Designing a nanobody against ribosomal protein L7ae

The target is the 50S ribosomal protein L7ae from Oscillospiraceae.

Target sequence: MKNSKRRWRKVNDRLLNFLGLCRRAGKMKIGCDTVIESVELKNAKLVLLANDISENTKKKVISAISGTTYEILDYSKDELSFALGKTCAVLSVEDEGFAKKLSELISNKGGTLND

Starting nanobody, numbered sequentially along the chain: EVQLLESGGGLVQAGDSLRLSCAASGRTRSIRGMGWFRQAPGKEREFVAAIHIRFGDTYYADSVKGRFTISRDNAKNTVYLQMNSLKPEDTAIYYCAALERVTFNSYYNPESYNYWGQGTQVTVSS

Co-folded model of the target and the binder:
Amino acid sequence: MKNSKRRWRKVNDRLLNFLGLCRRAGKMKIGCDTVIESVELKNAKLVLLANDISENTKKKVISAISGTTYEILDYSKDELSFALGKTCAVLSVEDEGFAKKLSELISNKGGTLND
Amino acid sequence: EVQLLESGGGLVQAGDSLRLSCAASGRTRSIRGMGWFRQAPGKEREFVAAIHIRFGDTYYADSVKGRFTISRDNAKNTVYLQMNSLKPEDTAIYYCAALERVTFNSYYNPESYNYWGQGTQVTVSS
Repeated sequence: MKNSKRRWRKVNDRLLNFLGLCRRAGKMKIGCDTVIESVELKNAKLVLLANDISENTKKKVISAISGTTYEILDYSKDELSFALGKTCAVLSVEDEGFAKKLSELISNKGGTLND
Repeated sequence: EVQLLESGGGLVQAGDSLRLSCAASGRTRSIRGMGWFRQAPGKEREFVAAIHIRFGDTYYADSVKGRFTISRDNAKNTVYLQMNSLKPEDTAIYYCAALERVTFNSYYNPESYNYWGQGTQVTVSS
């Protein structure tokens, strides 16, 4: 990924901006173990993973989140960490409204079967 | 609404290979996973293979592991099932299916799939 395109994407990225809003609203948990706890407490409505999460961490998280819906973002760990101001490869969204809107934004960014 | 169209079925001999295709059309931006199921006469529909569209992670039934390979071509909105070393017990109607939401268990569970194709017949003679 080119640095200039990555930097431009962050500034004008509706999804990253909305993730920031979700965190500021107190509706987000960050980190592998914290997200697993969020699911176990039945607070998590959606789990989000960075696109470069390690295979071991991915398997651990997906297995532990059982019936909770997950999404894989078109962002690296570094891109998420920069946007959110904290090291982030895995996060949970603890509000249904935020979760629904994030899923819509993910669908609209492409990078799925239909591009 | 998503439409799925399978192709590539046919009659082959045991030991042969066959490649199935599933073309997705319509509102496919919502699709997160796709899979293949099969149904032999008088039996329930069973899971064969699935793939996560973005990550490419794959999932297989034990009975086909090592012989079948699921893959994707996102530019063509198509997933494939490469079936090698076919056996008479692989004879079935093969159905393509699509998931809008993925969980740990969703790939294996036909009830989790939102859209289904019409199926393509695969017959393996001995």

Every structure here, and every gain, loss or lack of change, is a computed estimate rather than a measurement.

The first candidate mutates the nanobody's CDR2 loop, arginine 54 to lysine and phenylalanine 55 to valine, and is favored by the calculation. Arg54 rests against target Ile72 and hydrogen-bonds to the backbone of target Gly110. Lysine instead bonds to the Ile72 backbone and forms a salt bridge with target Asp74. Phe55 spreads over target Asn51, Ile53, Lys58 and Ile72, whereas valine keeps only Ile72. The new charge pairing may help, but the mutations arrive together, so neither can take the credit. This design becomes the baseline, against which candidates are compared until one improves on it.

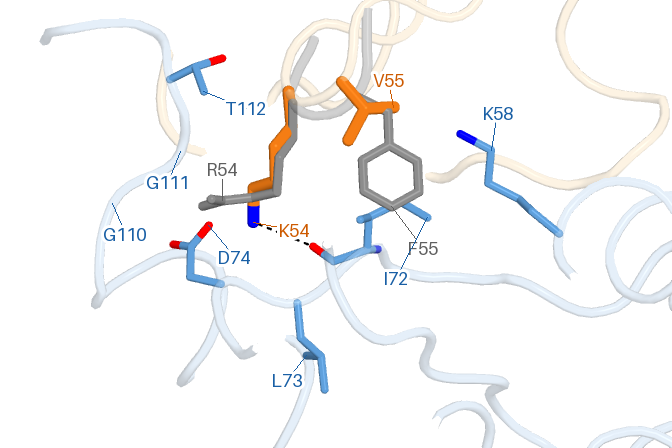
Arginine 54 to lysine and phenylalanine 55 to valine, with old side chains gray, new ones orange, and target residues, including Ile72 and Asp74, blue. The close-ups each come from a single predicted structure, whose polar contacts are dashed; the text follows the consensus of the predictions, so the two can differ.

Changing threonine 103 to serine, in CDR3, makes no real difference to the calculation. Serine keeps the hydroxyl, drops a methyl group, and lies against target Gly67 and Thr68 just as threonine does. Nearby, the nanobody's Arg101 and Asn105 gain hydrogen bonds to target Thr69 and Ser66, respectively, without evident benefit. The baseline keeps threonine.

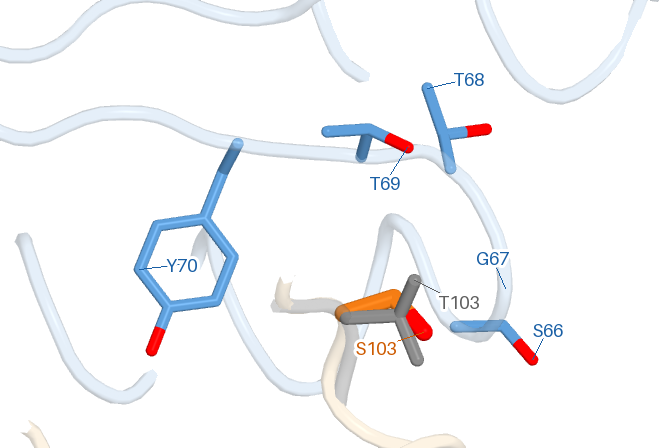
Threonine 103 to serine beside target Gly67 and Thr68.

The next candidate combines tyrosine 59 to aspartate in CDR2 with phenylalanine 104 to valine in CDR3. The calculation strongly disfavors it and cannot place it reliably on the target. In the baseline, Tyr59 only grazes target Tyr70, while Phe104 covers target Ile62, Ser63 and Ser66 and makes a backbone hydrogen bond with Ser66. Valine may be too short for that patch, although the added charge at 59 could also be responsible.

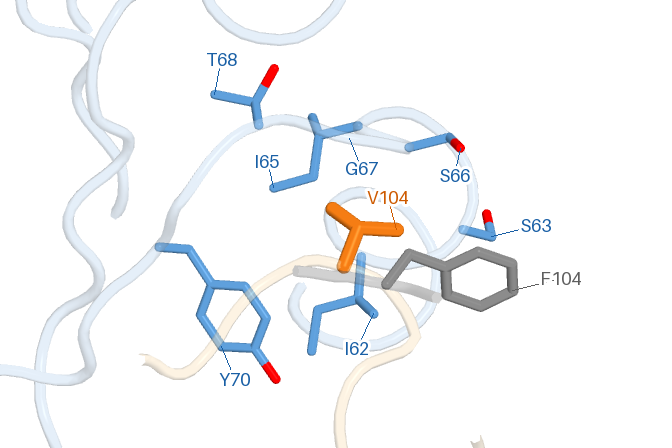
Phenylalanine 104 to valine near target Ile62, Ser63 and Ser66.

Arginine 29 to glycine and serine 30 to leucine in CDR1, together with histidine 52 to proline in CDR2, are also heavily disfavored, leaving no dependable model of the complex. Baseline Arg29 forms a salt bridge with target Asp115, Ser30 brushes target Ser107, and His52 leans on target Tyr70. Glycine cannot make the salt bridge, and proline restricts the backbone, so there is more than one plausible cause.

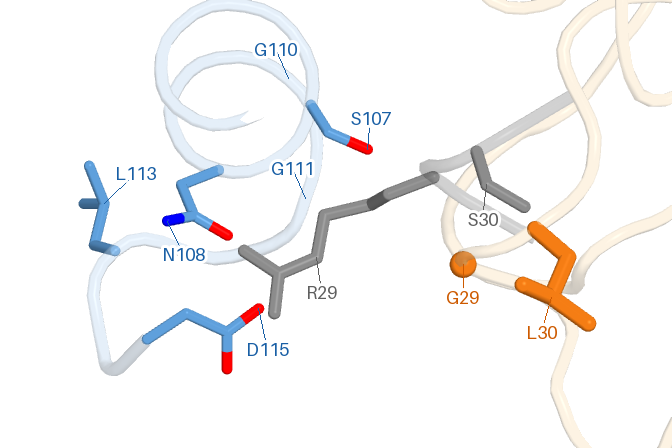
Arginine 29 to glycine and serine 30 to leucine near target Ser107 and Asp115.

With serine 30 to arginine and, in CDR3, asparagine 105 to glutamate, the calculation is indifferent. Arg30 stays as marginal to target Ser107 as serine is. Asn105 hardly reaches target Ser66, whereas the longer glutamate hydrogen-bonds to it and to the backbone of target Gly67. Extra hydrogen bonds need not improve a design, since polar groups give up water to form them. Neither mutation is kept.

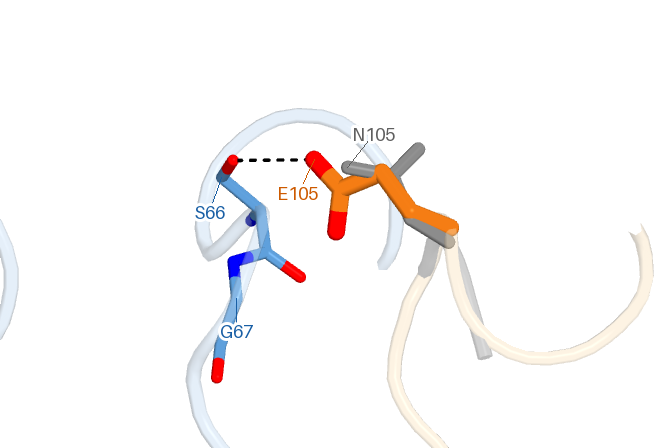
Asparagine 105 to glutamate beside target Ser66 and Gly67.

Another candidate carries isoleucine 53 to leucine in CDR2, phenylalanine 104 to leucine, and asparagine 105 to glutamate. The calculation favors it. Leu53 keeps isoleucine's contact with target Leu113 and adds target Thr112. Leu104 covers less than phenylalanine but retains target Ile62 and the backbone bond with target Ser66, to which Glu105 also hydrogen-bonds. The nanobody's Arg29 gains contacts with target Asn108 and Gly110. The leucines may fit their nonpolar partners better, though no mutation is isolated here. All three enter the baseline.

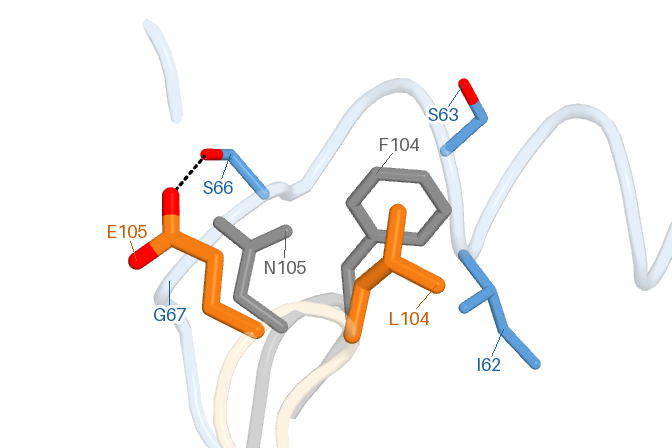
Phenylalanine 104 to leucine and asparagine 105 to glutamate near target Ile62 and Ser66.

Glycine 26 to tyrosine and isoleucine 31 to tyrosine in CDR1, with arginine 101 to serine in CDR3, are disfavored by the calculation. Gly26 skims target Asp115 and Ile31 sits against target Leu113, but neither tyrosine holds a lasting contact. Ser101 scarcely reaches target Thr69, where arginine rests. The unmutated Thr28 of the nanobody also loses contacts with target Leu113, Asn114 and Asp115, suggesting that the bulky rings disturb CDR1's hold on the target's C-terminal tail. The baseline stands.

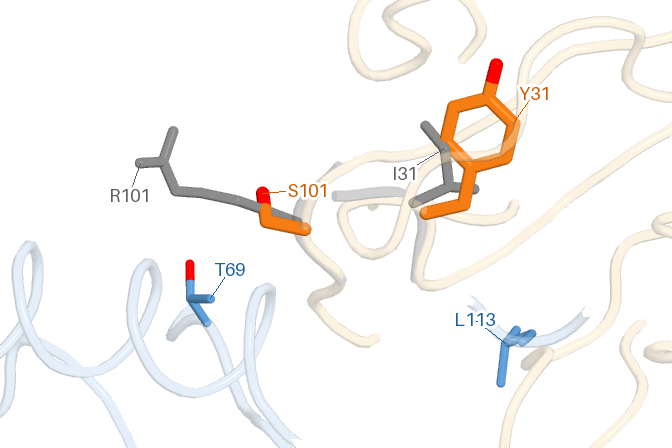
Arginine 101 to serine and isoleucine 31 to tyrosine, with target Thr69 and Leu113.

Threonine 103 to serine is now tried on the current baseline, and the calculation favors it. Serine again keeps threonine's contacts with target Gly67 and Thr68. Its neighbors settle closer, Leu104 against target Ser66 and Glu105 against target Gly67, while the nanobody's Arg29 loses a hydrogen bond to target Asn108. Removing the methyl may let CDR3 seat better now that positions 104 and 105 have changed. The same mutation was neutral earlier, so its value appears to depend on context. Ser103 joins the baseline.

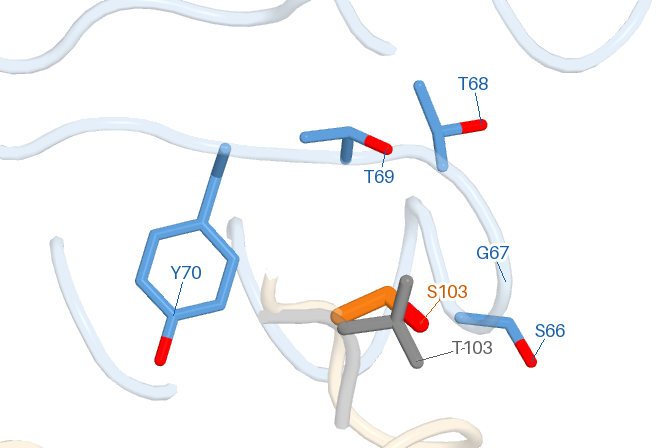
Threonine 103 to serine against the target loop from Ser66 to Thr69.

A candidate with threonine 28 to arginine and serine 30 to arginine in CDR1, plus tyrosine 107 to aspartate in CDR3, is sharply disfavored, and its position on the target becomes uncertain. Baseline Thr28 touches target Leu113 and hydrogen-bonds to Asn114 and Asp115, a close arrangement that a long arginine may not reproduce. Aspartate is probably too short to preserve Tyr107's hydrogen bond to target Tyr70. Arg30, at the edge of the interface, was tolerated earlier and is the least likely cause.

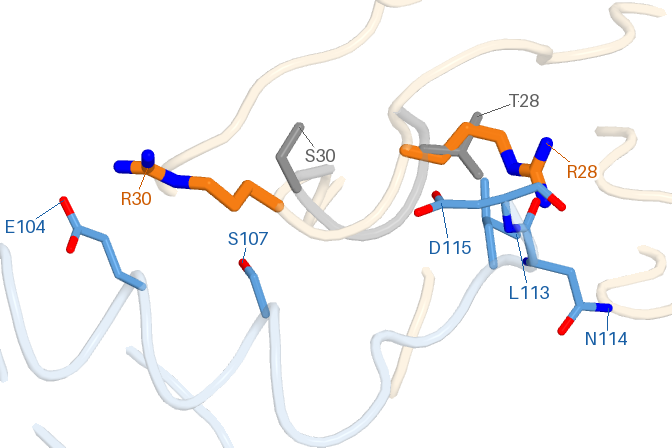
Threonine 28 to arginine and serine 30 to arginine, laid onto the earlier design's pose near target Ser107, Leu113, Asn114 and Asp115.

The calculation strongly disfavors arginine 32 to aspartate in CDR1 paired with histidine 52 to tryptophan, and finds no convincing placement. Arg32 forms a salt bridge with target Glu71 and hydrogen-bonds to target Ser107 and the backbone of target Ser103. Aspartate would bring a negative charge toward that glutamate, while tryptophan may crowd target Tyr70, which histidine contacts. Either could explain the loss.

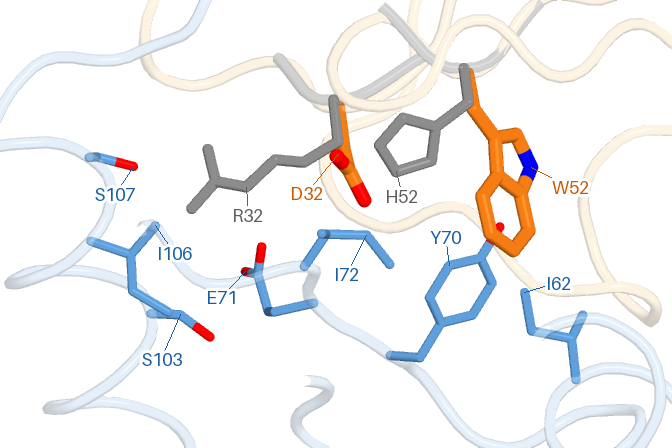
Arginine 32 to aspartate and histidine 52 to tryptophan, laid onto the earlier design's pose near target Tyr70, Glu71 and Ser107.

Lysine 54 to proline is neither favored nor disfavored. Proline gives up the contacts with target Ile72 and the salt bridge with target Asp74, and touches target Thr112 instead. The nanobody's Arg32 loses its hydrogen bonds to the target, while its His52 picks up target Ile72 and its framework Asn77 picks up target Leu113. These exchanges may offset one another, and the Asp74 salt bridge appears dispensable. The baseline retains lysine.

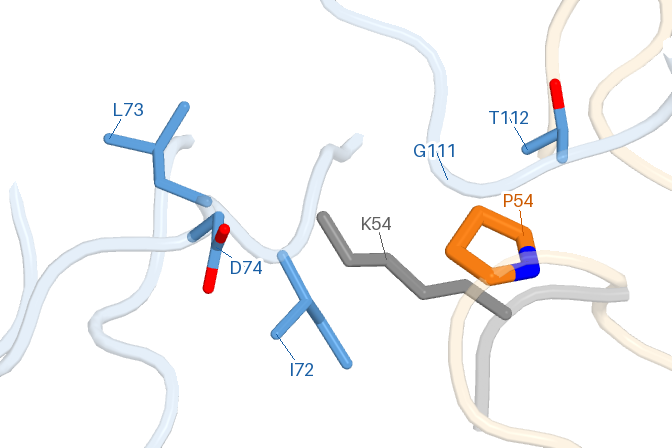
Lysine 54 to proline near target Ile72, Asp74 and Thr112.

Mutating arginine 101 to serine, serine 103 to isoleucine and glutamate 105 to serine gives a candidate that is heavily disfavored, with no trustworthy bound arrangement. In the baseline, these CDR3 residues line one target loop: Arg101 at Thr69, Ser103 at Gly67 and Thr68, and Glu105 at Ser66 and Gly67. The mutations shorten both outer side chains and put a branched, nonpolar one between them. Crowding at 103 is plausible, but this candidate cannot separate the effects.

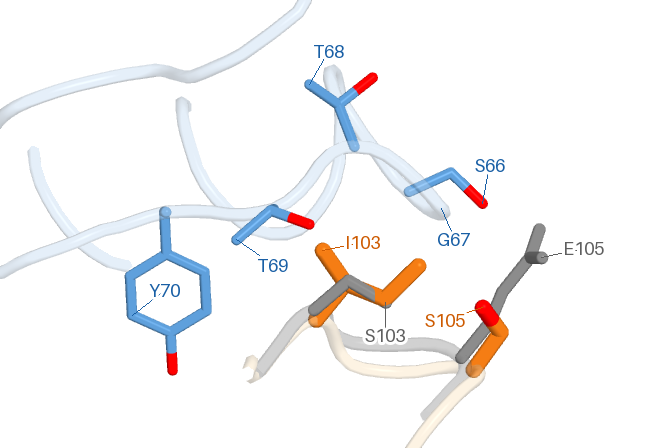
Serine 103 to isoleucine and glutamate 105 to serine, laid onto the earlier design's pose beside target Ser66, Gly67 and Thr68.

Serine 103 to leucine, on its own, is strongly disfavored by the calculation, which can no longer position the nanobody with confidence. Here the effect belongs to one residue. Serine lies against target Thr68 and Gly67, and because glycine has no side chain, this means a close approach to the target backbone. Leucine probably lacks room there, and it also removes the hydroxyl that serine and threonine share.

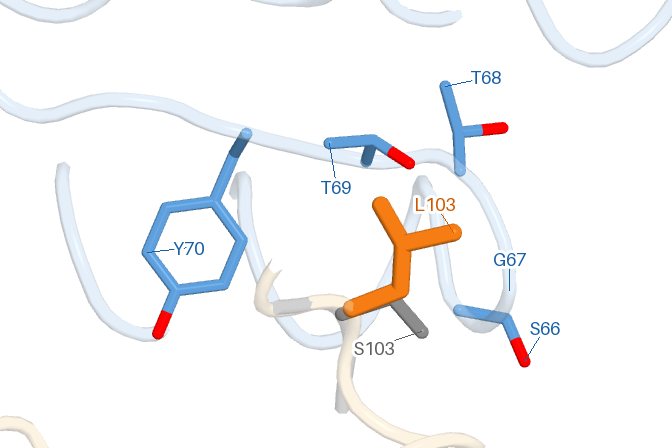
Serine 103 to leucine, laid onto the earlier design's pose beside target Gly67 and Thr68.

Lysine 54 to asparagine, valine 55 to isoleucine and serine 103 to tyrosine together are disfavored by a wide margin, again without a reliable complex. Baseline Lys54 and Val55 both contact target Ile72. However, position 54 tolerates even proline, and isoleucine is only slightly larger than valine. Suspicion therefore falls mainly on the tyrosine, which would need far more space than serine beside target Gly67 and Thr68.

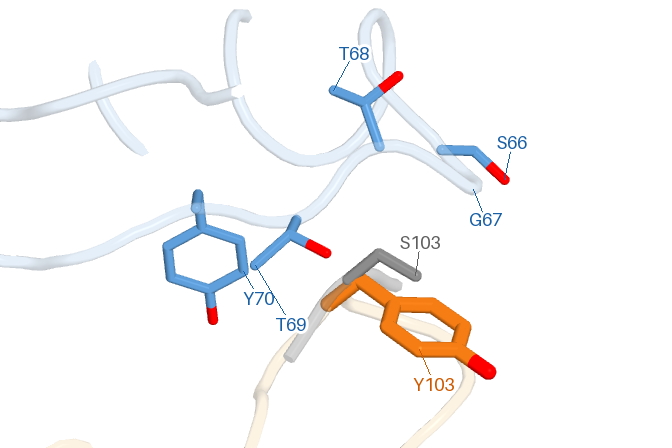
Serine 103 to tyrosine beside target Gly67 and Thr68.

The calculation strongly disfavors aspartate 57 to asparagine, a single CDR2 mutation that leaves the binding mode unresolved. Asp57 forms a salt bridge with target Lys58, although it also lies near the like-charged target Glu55. Asparagine keeps nearly the same shape and removes the charge, so the attraction to Lys58 appears to matter more than any repulsion from Glu55.

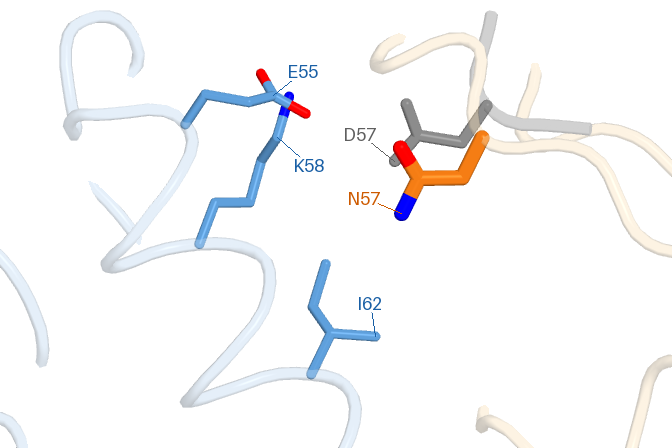
Aspartate 57 to asparagine near target Glu55 and Lys58.

Arginine 101 to serine with tyrosine 107 to phenylalanine leaves the prediction essentially unchanged. Serine keeps only a faint contact with target Thr69, and phenylalanine, lacking the hydroxyl, loses the hydrogen bond to target Tyr70. Neither interaction seems essential, which suggests that the earlier disfavored candidates carrying Ser101 suffered mainly from their other mutations. The baseline is unchanged.

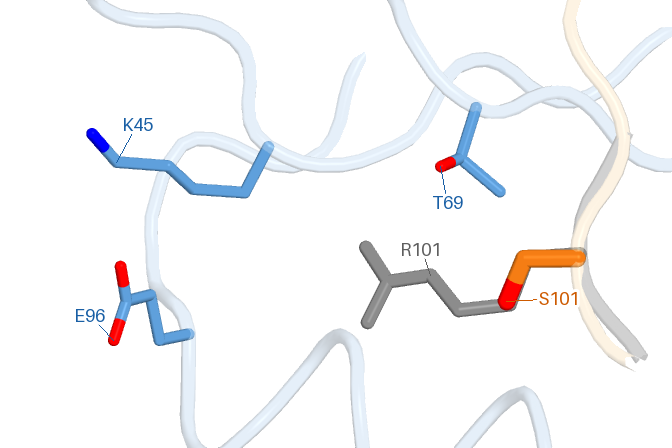
Arginine 101 to serine near target Thr69.

The best design overall is this baseline, which carries Leu53, Lys54, Val55, Ser103, Leu104 and Glu105. The calculation favors it strongly over the starting nanobody and models its interface with confidence.

Final sequence: EVQLLESGGGLVQAGDSLRLSCAASGRTRSIRGMGWFRQAPGKEREFVAAIHLKVGDTYYADSVKGRFTISRDNAKNTVYLQMNSLKPEDTAIYYCAALERVSLESYYNPESYNYWGQGTQVTVSS

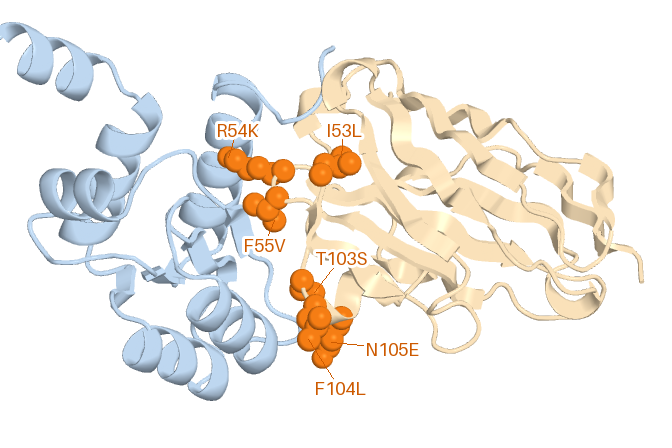
The final complex, with the target pale blue, the nanobody pale orange, and side chains that differ from the start as orange spheres.

Against this target, the predictions most clearly favor a negative charge at nanobody position 57, facing target Lys58, and a small residue at 103, preferably serine, against target Gly67 and Thr68. Evidence from combined mutations also supports leucine at 104 on target Ile62, with glutamate at 105 beside target Ser66, and leucine at 53 and valine at 55 against target Leu113 and Ile72, respectively. It likewise argues for keeping the nanobody's Thr28, Arg29 and Ile31 along the target's tail, Arg32 opposite target Glu71, and His52 on target Tyr70. Positions 30, 54 and 101 appear more forgiving, as does the hydroxyl of nanobody Tyr107. The changes to avoid are bulk at 103 and loss of the charge at 57, and, less certainly, large rings at 26, 31 or 52, valine at 104, and a reversed charge at 32.